Designing a nanobody against bacterial 3-dehydroquinate dehydratase

The surface this nanobody covers on bacterial 3-dehydroquinate dehydratase brings together the ends of two helices, nearby loops and both ends of the target chain. Every structure and binding outcome discussed here comes from computation, not measurement.

The target sequence: MKVLIIHGPNMNLLGKHSQARLTLDKLNRSIRRFSREQSIQIKIFQTHDEAKVVTLLQRNRNKVDGVIISLGSWHPYAYTLLDTLKLINLPYRVVENKIIAKQYIEKTIFKLKNIIQNEDFEKAYIQGIKQVLNQ

The starting nanobody: QVQLVESGGGLVQPGGSLRLSCAASGSISSFAKIGWYRQAPGEQRESVASMVGKRLILYADSVKGRFTISRDNAKNTVALQMNSLKPEDTAVYYCHAILTRGGRKYPYWGQGTQVTVSS

A model of the two together, with the target as the first chain:
Amino acid sequence: MKVLIIHGPNMNLLGKHSQARLTLDKLNRSIRRFSREQSIQIKIFQTHDEAKVVTLLQRNRNKVDGVIISLGSWHPYAYTLLDTLKLINLPYRVVENKIIAKQYIEKTIFKLKNIIQNEDFEKAYIQGIKQVLNQ
Amino acid sequence: QVQLVESGGGLVQPGGSLRLSCAASGSISSFAKIGWYRQAPGEQRESVASMVGKRLILYADSVKGRFTISRDNAKNTVALQMNSLKPEDTAVYYCHAILTRGGRKYPYWGQGTQVTVSS
């Protein structure tokens, strides 16, 4: 089983401007440890470019079993991304830190049932992986 | 090519137990995913319990703590122990497996076994 993981806008700065200890490197290490322990394959990307995400989704649509994505500020406006996810018809979950993403989720164009919010970003990603593999 | 055969369905009273079994014609250790789905009348098929990769066991929230998935590699079977059964567990239960070969996924389904929970 293989999962595509996409970190959206500003995830490269995670932990760089707060007292929070979690950085993107630490988050990715936790995800990779989980995947190795469970014998799950993963691909991880980070980008600020919505068009690159659309291309990644299309190129991988027959190669992966699910998609985990953090949207951040894309929540109110990423119609092209939402349309692509509907067209490729893969299980997906949007994962967010509950505190950081609150204002964006209030204006989201995405269905709340497909969004996992947690104060612990690592738990949101792991829960997302489990949920997309359980579809 | 791969055959999956369910057994152990039946009628049981609320609070009772059933054990479902799925016999596979191929080695179950080679499957990328194997587990159980269910479908109630007029509803979509939903995942109940699955084994993914080496160690990952996943349950639907509605069955956690009541159902247990296990495998017996020597008998080449996957079992679902269902305890504390409720009327809402009434459904046809399907064995499902995914085999990965040559970078492609091949899904397989059993024919299903009926589980009815009624007083």
């Amino acid at each position: 089983m293989k999962v595509l993981i996409i970190h959206g806008p500003n995830m490269n700065l995670l932990g760089k401007h707060s007292q929070a200890r979690l950085t993107l490197d630490k988050l990715n290490r936790s995800i990779r440890r989980f995947s190795r322990e469970q014998s799950i394959q993963i691909k991880i990307f980070q980008t600020h470019d919505e068009a690159k995400v659309v291309t990644l989704l299309q190129r991988n649509r027959n190669k992966v079993d699910g998609v985990i994505i953090s949207l951040g500020s894309w929540h109110p406006y990423a119609y092209t991304l939402l349309d692509t996810l509907k067209l490729i018809n893969l299980p997906y979950r949007v994962v967010e830190n509950k505190i950081i993403a609150k204002q964006y989720i209030e204006k989201t164009i995405f269905k709340l049932k497909n969004i996992i919010q947690n104060e612990d970003f690592e738990k949101a990603y792991i829960q997302g992986i489990k949920q997309v593999l359980n579809q | 090519q791969v055959q999956l055969v369910e057994s152990g369905g039946g009628l049981v009273q609320p609070g009772g137990s059933l054990r479902l079994s799925c016999a596979a014609s191929g080695s179950i250790s080679s499957f990328a995913k194997i587990g159980w789905y269910r479908q109630a009348p007029g509803e979509q098929r939903e995942s109940v319990a699955s084994m993914v990769g080496k160690r990952l066991i996943l349950y639907a929230d509605s069955v956690k703590g009541r159902f247990t998935i296990s495998r017996d590699n020597a008998k080449n079977t996957v079992a679902l122990q269902m305890n504390s059964l409720k009327p809402e567990d009434t459904a046809v239960y399907y064995c499902h497996a995914i085999l990965t070969r040559g970078g492609r996924k091949y899904p397989y389904w059993g024919q299903g076994t009926q589980v009815t929970v009624s007083s």

Residues are numbered sequentially along each chain, not by an antibody scheme. Of the binder's three binding loops, CDR1 lies against the target's Met1 and Leu133, CDR2 spans the helix ends around Gln38 and Asn134, and CDR3 reaches Met1 and Asp65. The binder's framework residues Tyr37 and Ser47 meet the target's Gln135 and Asn134. Each candidate makes substitutions in the baseline, the best binder so far, and is compared with it.

What happens if we change arginine 55 to asparagine and lysine 105 to arginine? Arg55 only grazes the target's Glu37 and Gln38, while Lys105 forms a salt bridge with its Asp65.

Prediction: The pair is predicted to improve binding and becomes the baseline. Arg105 keeps the salt bridge, Asn55 remains peripheral, and the backbone of binder Tyr59 gains a hydrogen bond to target Asn134. Arginine's broad charged group may suit the carboxylate, but neither substitution can be credited alone.

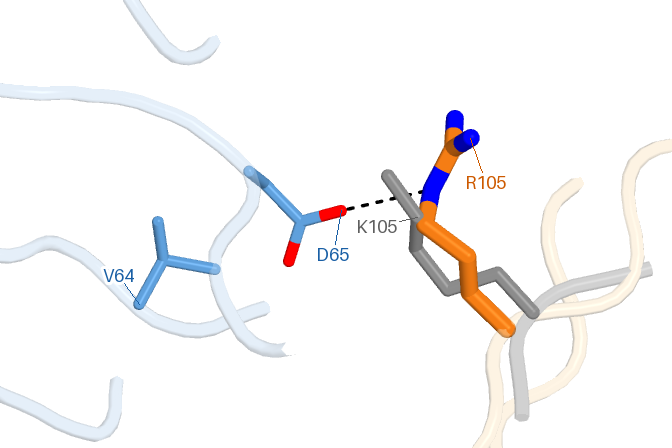
Lysine 105 (gray) to arginine (orange), with target Val64 and Asp65 in blue. These views use one predicted model apiece and draw its polar contacts as dashes; only those that persist from model to model count as bonds in the text.

Binder Leu56 rests against the target's Phe34, Gln38 and Lys130. What follows from changing leucine 56 to methionine?

Prediction: Expected affinity is about the same, so leucine stays. Methionine trades target Lys130 for Ile40 and keeps the backbone hydrogen bond to Gln38, apparently an even exchange.

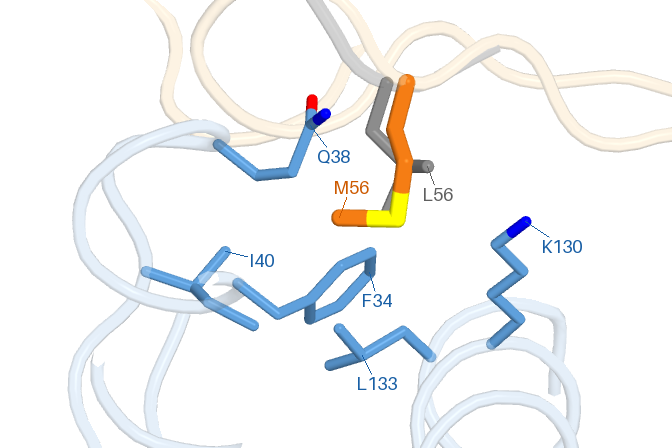
Leucine 56 to methionine, with target Phe34, Gln38, Ile40 and Lys130.

How about glycine 53 to glutamine with leucine 58 to tyrosine? Gly53 scarcely reaches the target's Gln38 and Ser39, while Leu58 lies against its Lys130, Leu133 and Asn134.

Prediction: This candidate is expected to be a weaker binder and is dropped. Gln53 adds hydrogen bonds to the target backbone at Met1 and Ser39, but Tyr58 retains only Asn134, which loses bonds to binder Ser47 and Tyr59. Disruption at this helix end may outweigh the additions.

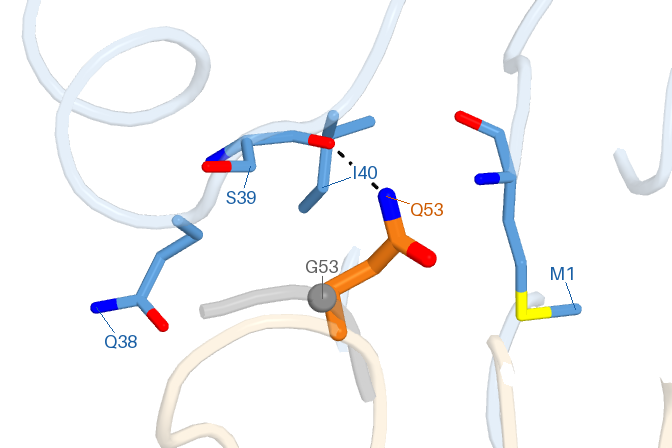
Glycine 53 to glutamine, with target Met1, Gln38, Ser39 and Ile40.

In CDR2, Ser50 just brushes the target's Asn134. What does serine 50 to asparagine do?

Prediction: It is predicted to boost binding and is carried forward. Asn50 hydrogen-bonds to target Asn134, and binder Val52 settles against target Leu133. The longer side chain probably spans the gap more comfortably, and two amides can offer each other both donors and acceptors.

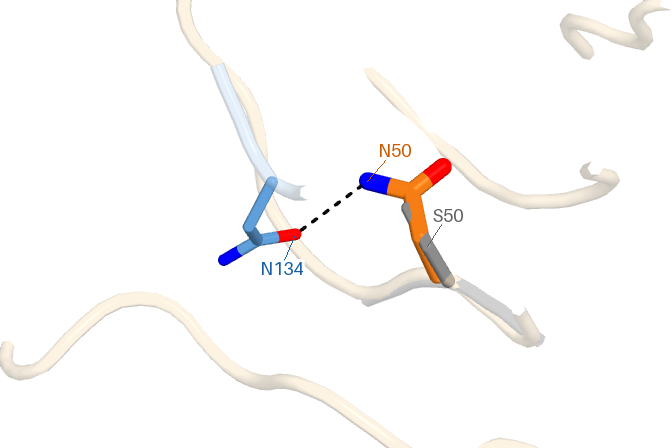
Serine 50 to asparagine, with target Asn134.

What should we expect from arginine 105 to glutamine, at the CDR3 position that pairs with the target's Asp65?

Prediction: The substitution is expected to reduce affinity, and arginine stays. Neutral, shorter glutamine cannot form the salt bridge and hardly reaches target Met1 or Asp65, which suggests that the charge pairing matters.

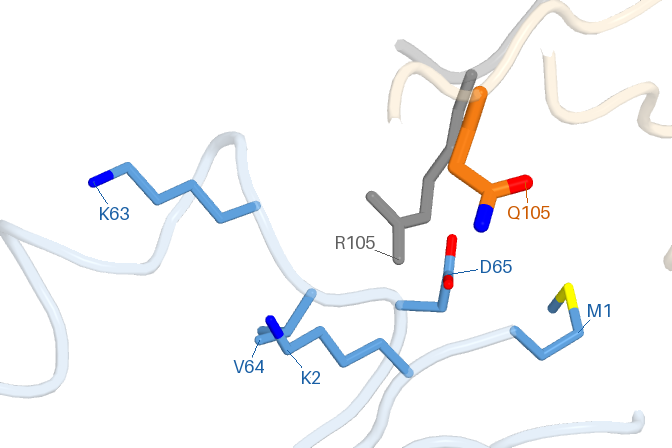
Arginine 105 to glutamine, with target Met1, Lys63 and Asp65.

Binder Asn50 now hydrogen-bonds to the target's Asn134. How does asparagine 50 to proline fare?

Prediction: The result is a large predicted loss, so asparagine stays. Its bond disappears, as do bonds from binder Ser47 to target Asn134 and from binder Asn55 to target Gln38. Proline has no donor and restricts the backbone, so it may distort CDR2 more widely.

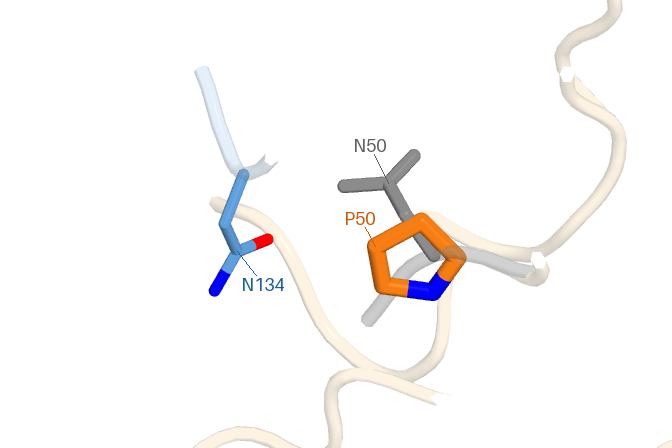
Asparagine 50 to proline, with target Asn134.

In CDR3, Ile98 leans on the target's Met1. What comes of changing isoleucine 98 to valine?

Prediction: Binding is predicted to be essentially unchanged, and the baseline stands. Valine still reaches target Met1, so isoleucine's extra carbon seems dispensable.

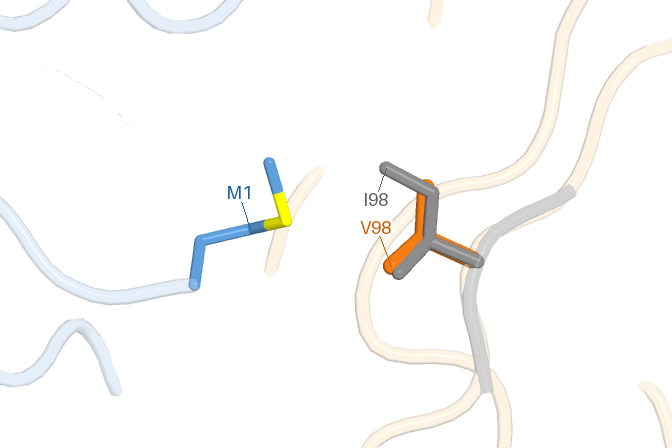
Isoleucine 98 to valine, with target Met1.

And what about isoleucine 98 to lysine, at that same contact with the target's Met1?

Prediction: This is expected to enhance affinity, and Lys98 joins the baseline. It keeps the Met1 contact and adds a salt bridge to target Asp65, while binder Arg105 gains contact with target Lys63 and Val64. Lysine's hydrocarbon stem likely does the old job while its charged tip does a new one.

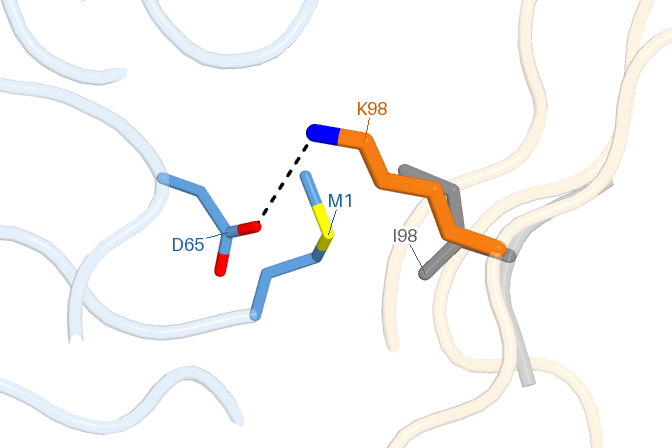
Isoleucine 98 to lysine, with target Met1 and Asp65.

Binder Leu58 sits against the target's Lys130, Leu133 and Asn134. Where does leucine 58 to valine leave us?

Prediction: It is predicted to impair binding and is set aside. Valine still meets target Lys130 and Asn134 but loses Leu133. It is probably too short to fit this helix surface as leucine does.

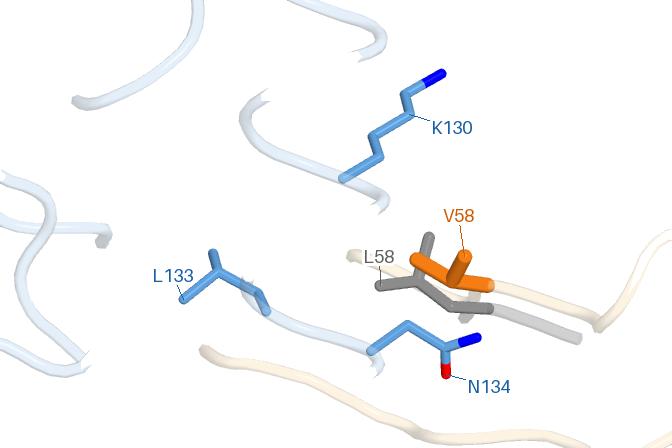
Leucine 58 to valine, with target Lys130, Leu133 and Asn134.

What if we combine asparagine 50 to serine, asparagine 55 to arginine and arginine 105 to proline? In the baseline, Asn50 bonds to target Asn134, the Asn55 backbone bonds to target Gln38, and Arg105 engages the target loop from Lys63 to Asp65.

Prediction: We expect a much weaker binder, and none of the three is kept. Both asparagines' hydrogen bonds go, and Pro105 touches target Lys63 and Asp65 without a salt bridge. Losing polar links across the site plausibly explains the size of the drop.

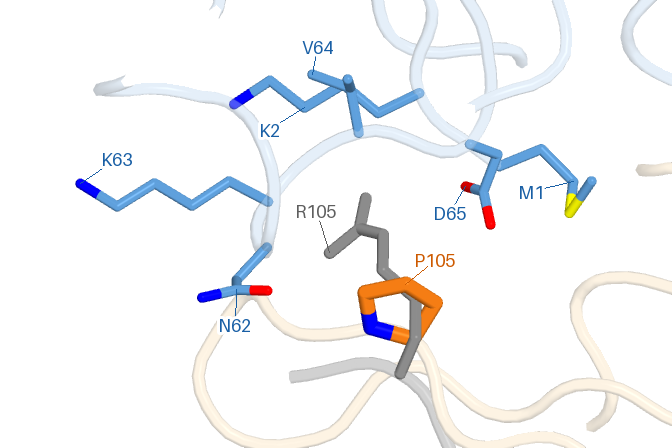
Arginine 105 to proline, with target Lys63, Val64 and Asp65.

Ser29 in CDR1 has no lasting contact with the target. What is the effect of serine 29 to alanine?

Prediction: Computed binding holds level, and serine stays. Alanine finds no regular partner either, so the hydroxyl appears unimportant to the interface.

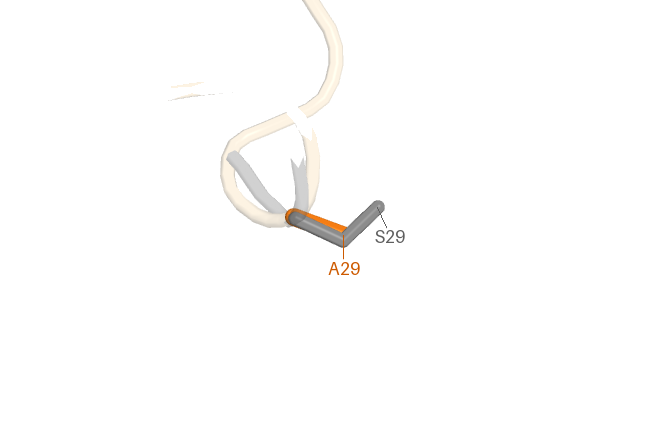
Serine 29 to alanine, with no target residue near enough to draw.

How do asparagine 50 to serine and asparagine 55 to glycine work together? The old residues bond to the target's Asn134 and Gln38, respectively.

Prediction: Together they are predicted to diminish binding, so the baseline holds. Ser50 does bond to target Asn134 this time, but Gly55 loses the bond to Gln38, and binder Val52 leaves target Leu133. Glycine may loosen the loop, and serine may support its neighbors less well, though the effects cannot be separated.

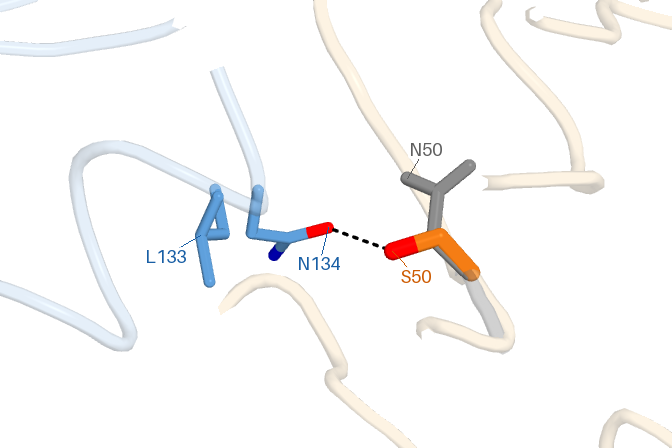
Asparagine 50 to serine, with target Leu133 and Asn134.

What of lysine 33 to tyrosine, asparagine 50 to serine and arginine 105 to tyrosine? Lys33 in CDR1 touches target Met1 and bonds to the backbone of Leu133 and Gln135. The other two hold target Asn134 and the Asp65 loop.

Prediction: Affinity is expected to fall sharply, and the candidate is discarded. No reliable arrangement of the complex emerges, so there are no new contacts to explain the result. Replacing several polar anchors at once is a plausible cause.

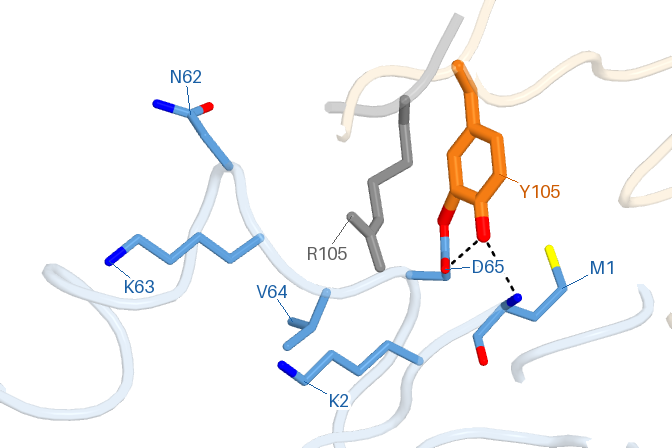
Arginine 105 to tyrosine, with target Lys63, Val64 and Asp65.

Binder Ala32 touches target Met1, Asn50 bonds to target Asn134, and Leu58 covers the adjoining helix surface. What happens with alanine 32 to valine, asparagine 50 to glutamine and leucine 58 to tyrosine?

Prediction: These are predicted to impair binding greatly and are not kept. Val32 still touches target Met1 and Tyr58 bonds to the target backbone at Lys130, but Gln50 makes no hydrogen bond. The binder shifts, and its Lys33 exchanges its usual partners for target Asn134. The combined bulk may push it out of position.

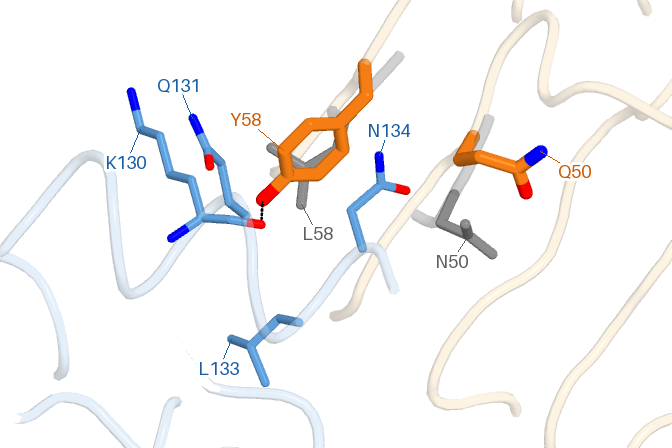
Leucine 58 to tyrosine and asparagine 50 to glutamine, with target Lys130, Leu133 and Asn134.

In CDR2, Lys54 touches the target's Gln38, and their backbones share a hydrogen bond. How does lysine 54 to alanine turn out?

Prediction: No appreciable change in binding is predicted, and lysine remains. Alanine preserves both interactions, suggesting that the long, charged side chain adds little.

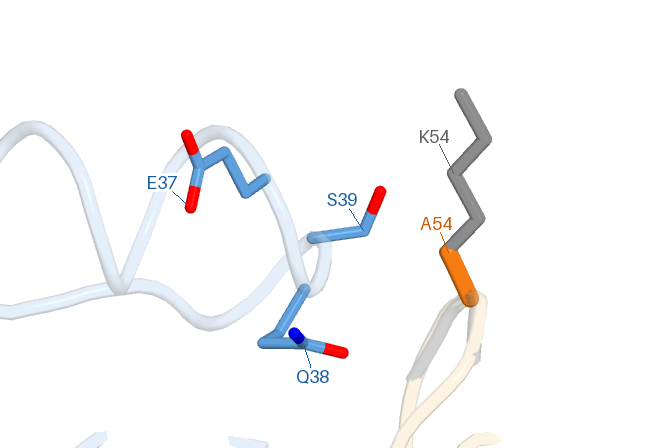
Lysine 54 to alanine, with target Glu37, Gln38 and Ser39.

What do we get from glycine 53 to histidine with leucine 56 to phenylalanine? Gly53 skims the target's Gln38 and Ser39, while Leu56 contacts its Phe34, Gln38 and Lys130.

Prediction: This candidate is expected to be a far weaker binder and is dropped. His53 bonds to the target backbone at Gln38 and Ser39, and both rings reach Ile40. However, position 56 loses its backbone bond, the binder moves, and its Lys33 lets go of target Met1, Leu133 and Gln135. The rings probably fit only by displacing the binder.

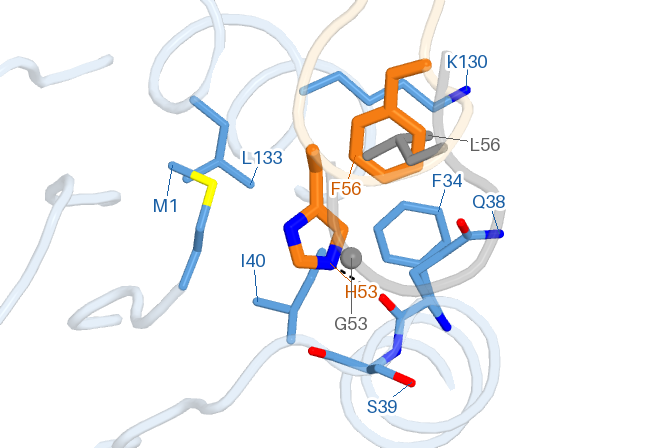
Leucine 56 to phenylalanine and glycine 53 to histidine, with target Met1, Phe34, Gln38 and Ile40.

How about glycine 53 to serine, threonine 100 to isoleucine and arginine 104 to lysine? Gly53 lies at the edge of target Gln38 and Ser39. In CDR3, Thr100 grazes target Met1 and Arg104 has no consistent partner.

Prediction: The set brings a predicted gain, and all three enter the baseline. Ser53 bonds to the target's Gln38 backbone and touches Ser39. Binder Asn55 gains bonds to target Glu37 and Ser39, while binder Lys54 releases Gln38. Ile100 and Lys104 make little or no contact, so the small polar serine is the likeliest contributor, although it is not tested alone.

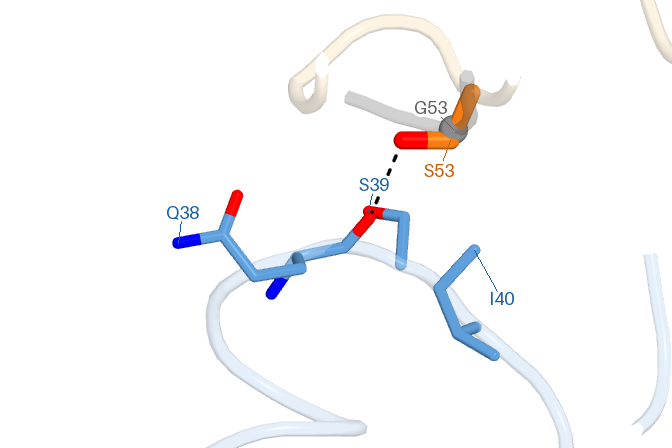
Glycine 53 to serine, with target Gln38, Ser39 and Ile40.

Binder Ala32 and Val52 rest on the target's Met1 and Leu133, respectively. What follows from alanine 32 to methionine with valine 52 to isoleucine?

Prediction: The pair is predicted to diminish binding severely, and the baseline stands. Met32 keeps target Met1, and Ile52 reaches Met1, Leu133 and Asn134. Binder Asn55 loses its bond to target Ser39, and binder Leu56 leaves target Ile40. Crowding is possible, but the contacts do not fully explain so large a loss.

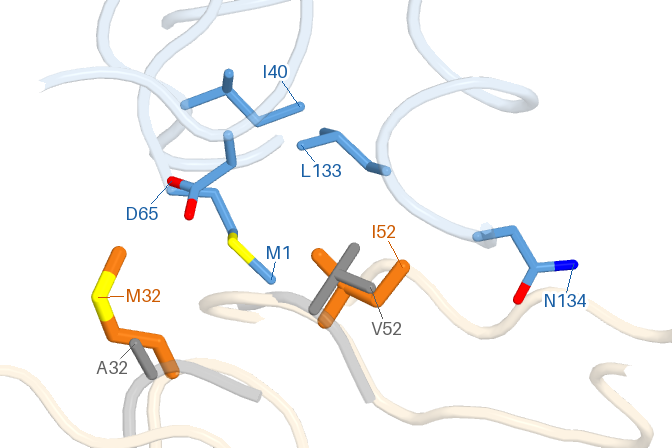
Valine 52 to isoleucine and alanine 32 to methionine, with target Met1, Leu133 and Asn134.

The best design overall carries Asn50, Ser53, Asn55, Lys98, Ile100, Lys104 and Arg105. It is expected to be a much stronger binder than the starting nanobody, and its interface is modelled with confidence.

Its sequence: QVQLVESGGGLVQPGGSLRLSCAASGSISSFAKIGWYRQAPGEQRESVANMVSKNLILYADSVKGRFTISRDNAKNTVALQMNSLKPEDTAVYYCHAKLIRGGKRYPYWGQGTQVTVSS

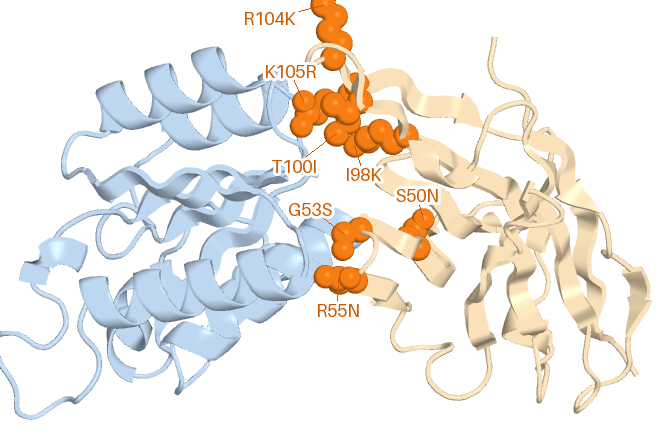
The whole final complex, with the target pale blue, the binder pale orange and the substituted side chains as orange spheres.

So what does this target want from a binder? The predictions favor positive charge facing target Asp65, supplied by lysine at binder position 98 and arginine at 105. At the target's C-terminal end, they favor asparagine at binder position 50 to bond with Asn134, and leucine at 58 to lie along the helix. Binder Lys33, Tyr37 and Ser47 complete the hydrogen bonding there. Along target Glu37 to Ser39, compact polar residues such as binder Ser53 and Asn55 appear suitable, beside a flexible hydrophobic residue at 56, though the evidence for 53 and 55 comes from combined substitutions.

The predictions disfavor proline at binder position 50, a shorter side chain at 58 and loss of charge at 105. They also disfavor combinations that add bulk at 32 and 52 or put rings at 53, 56 and 58, even when new contacts form. Alanine at 29 or 54 makes little predicted difference. The favored binder adds well-placed polar partners while keeping its Lys33 seated against both ends of the target chain.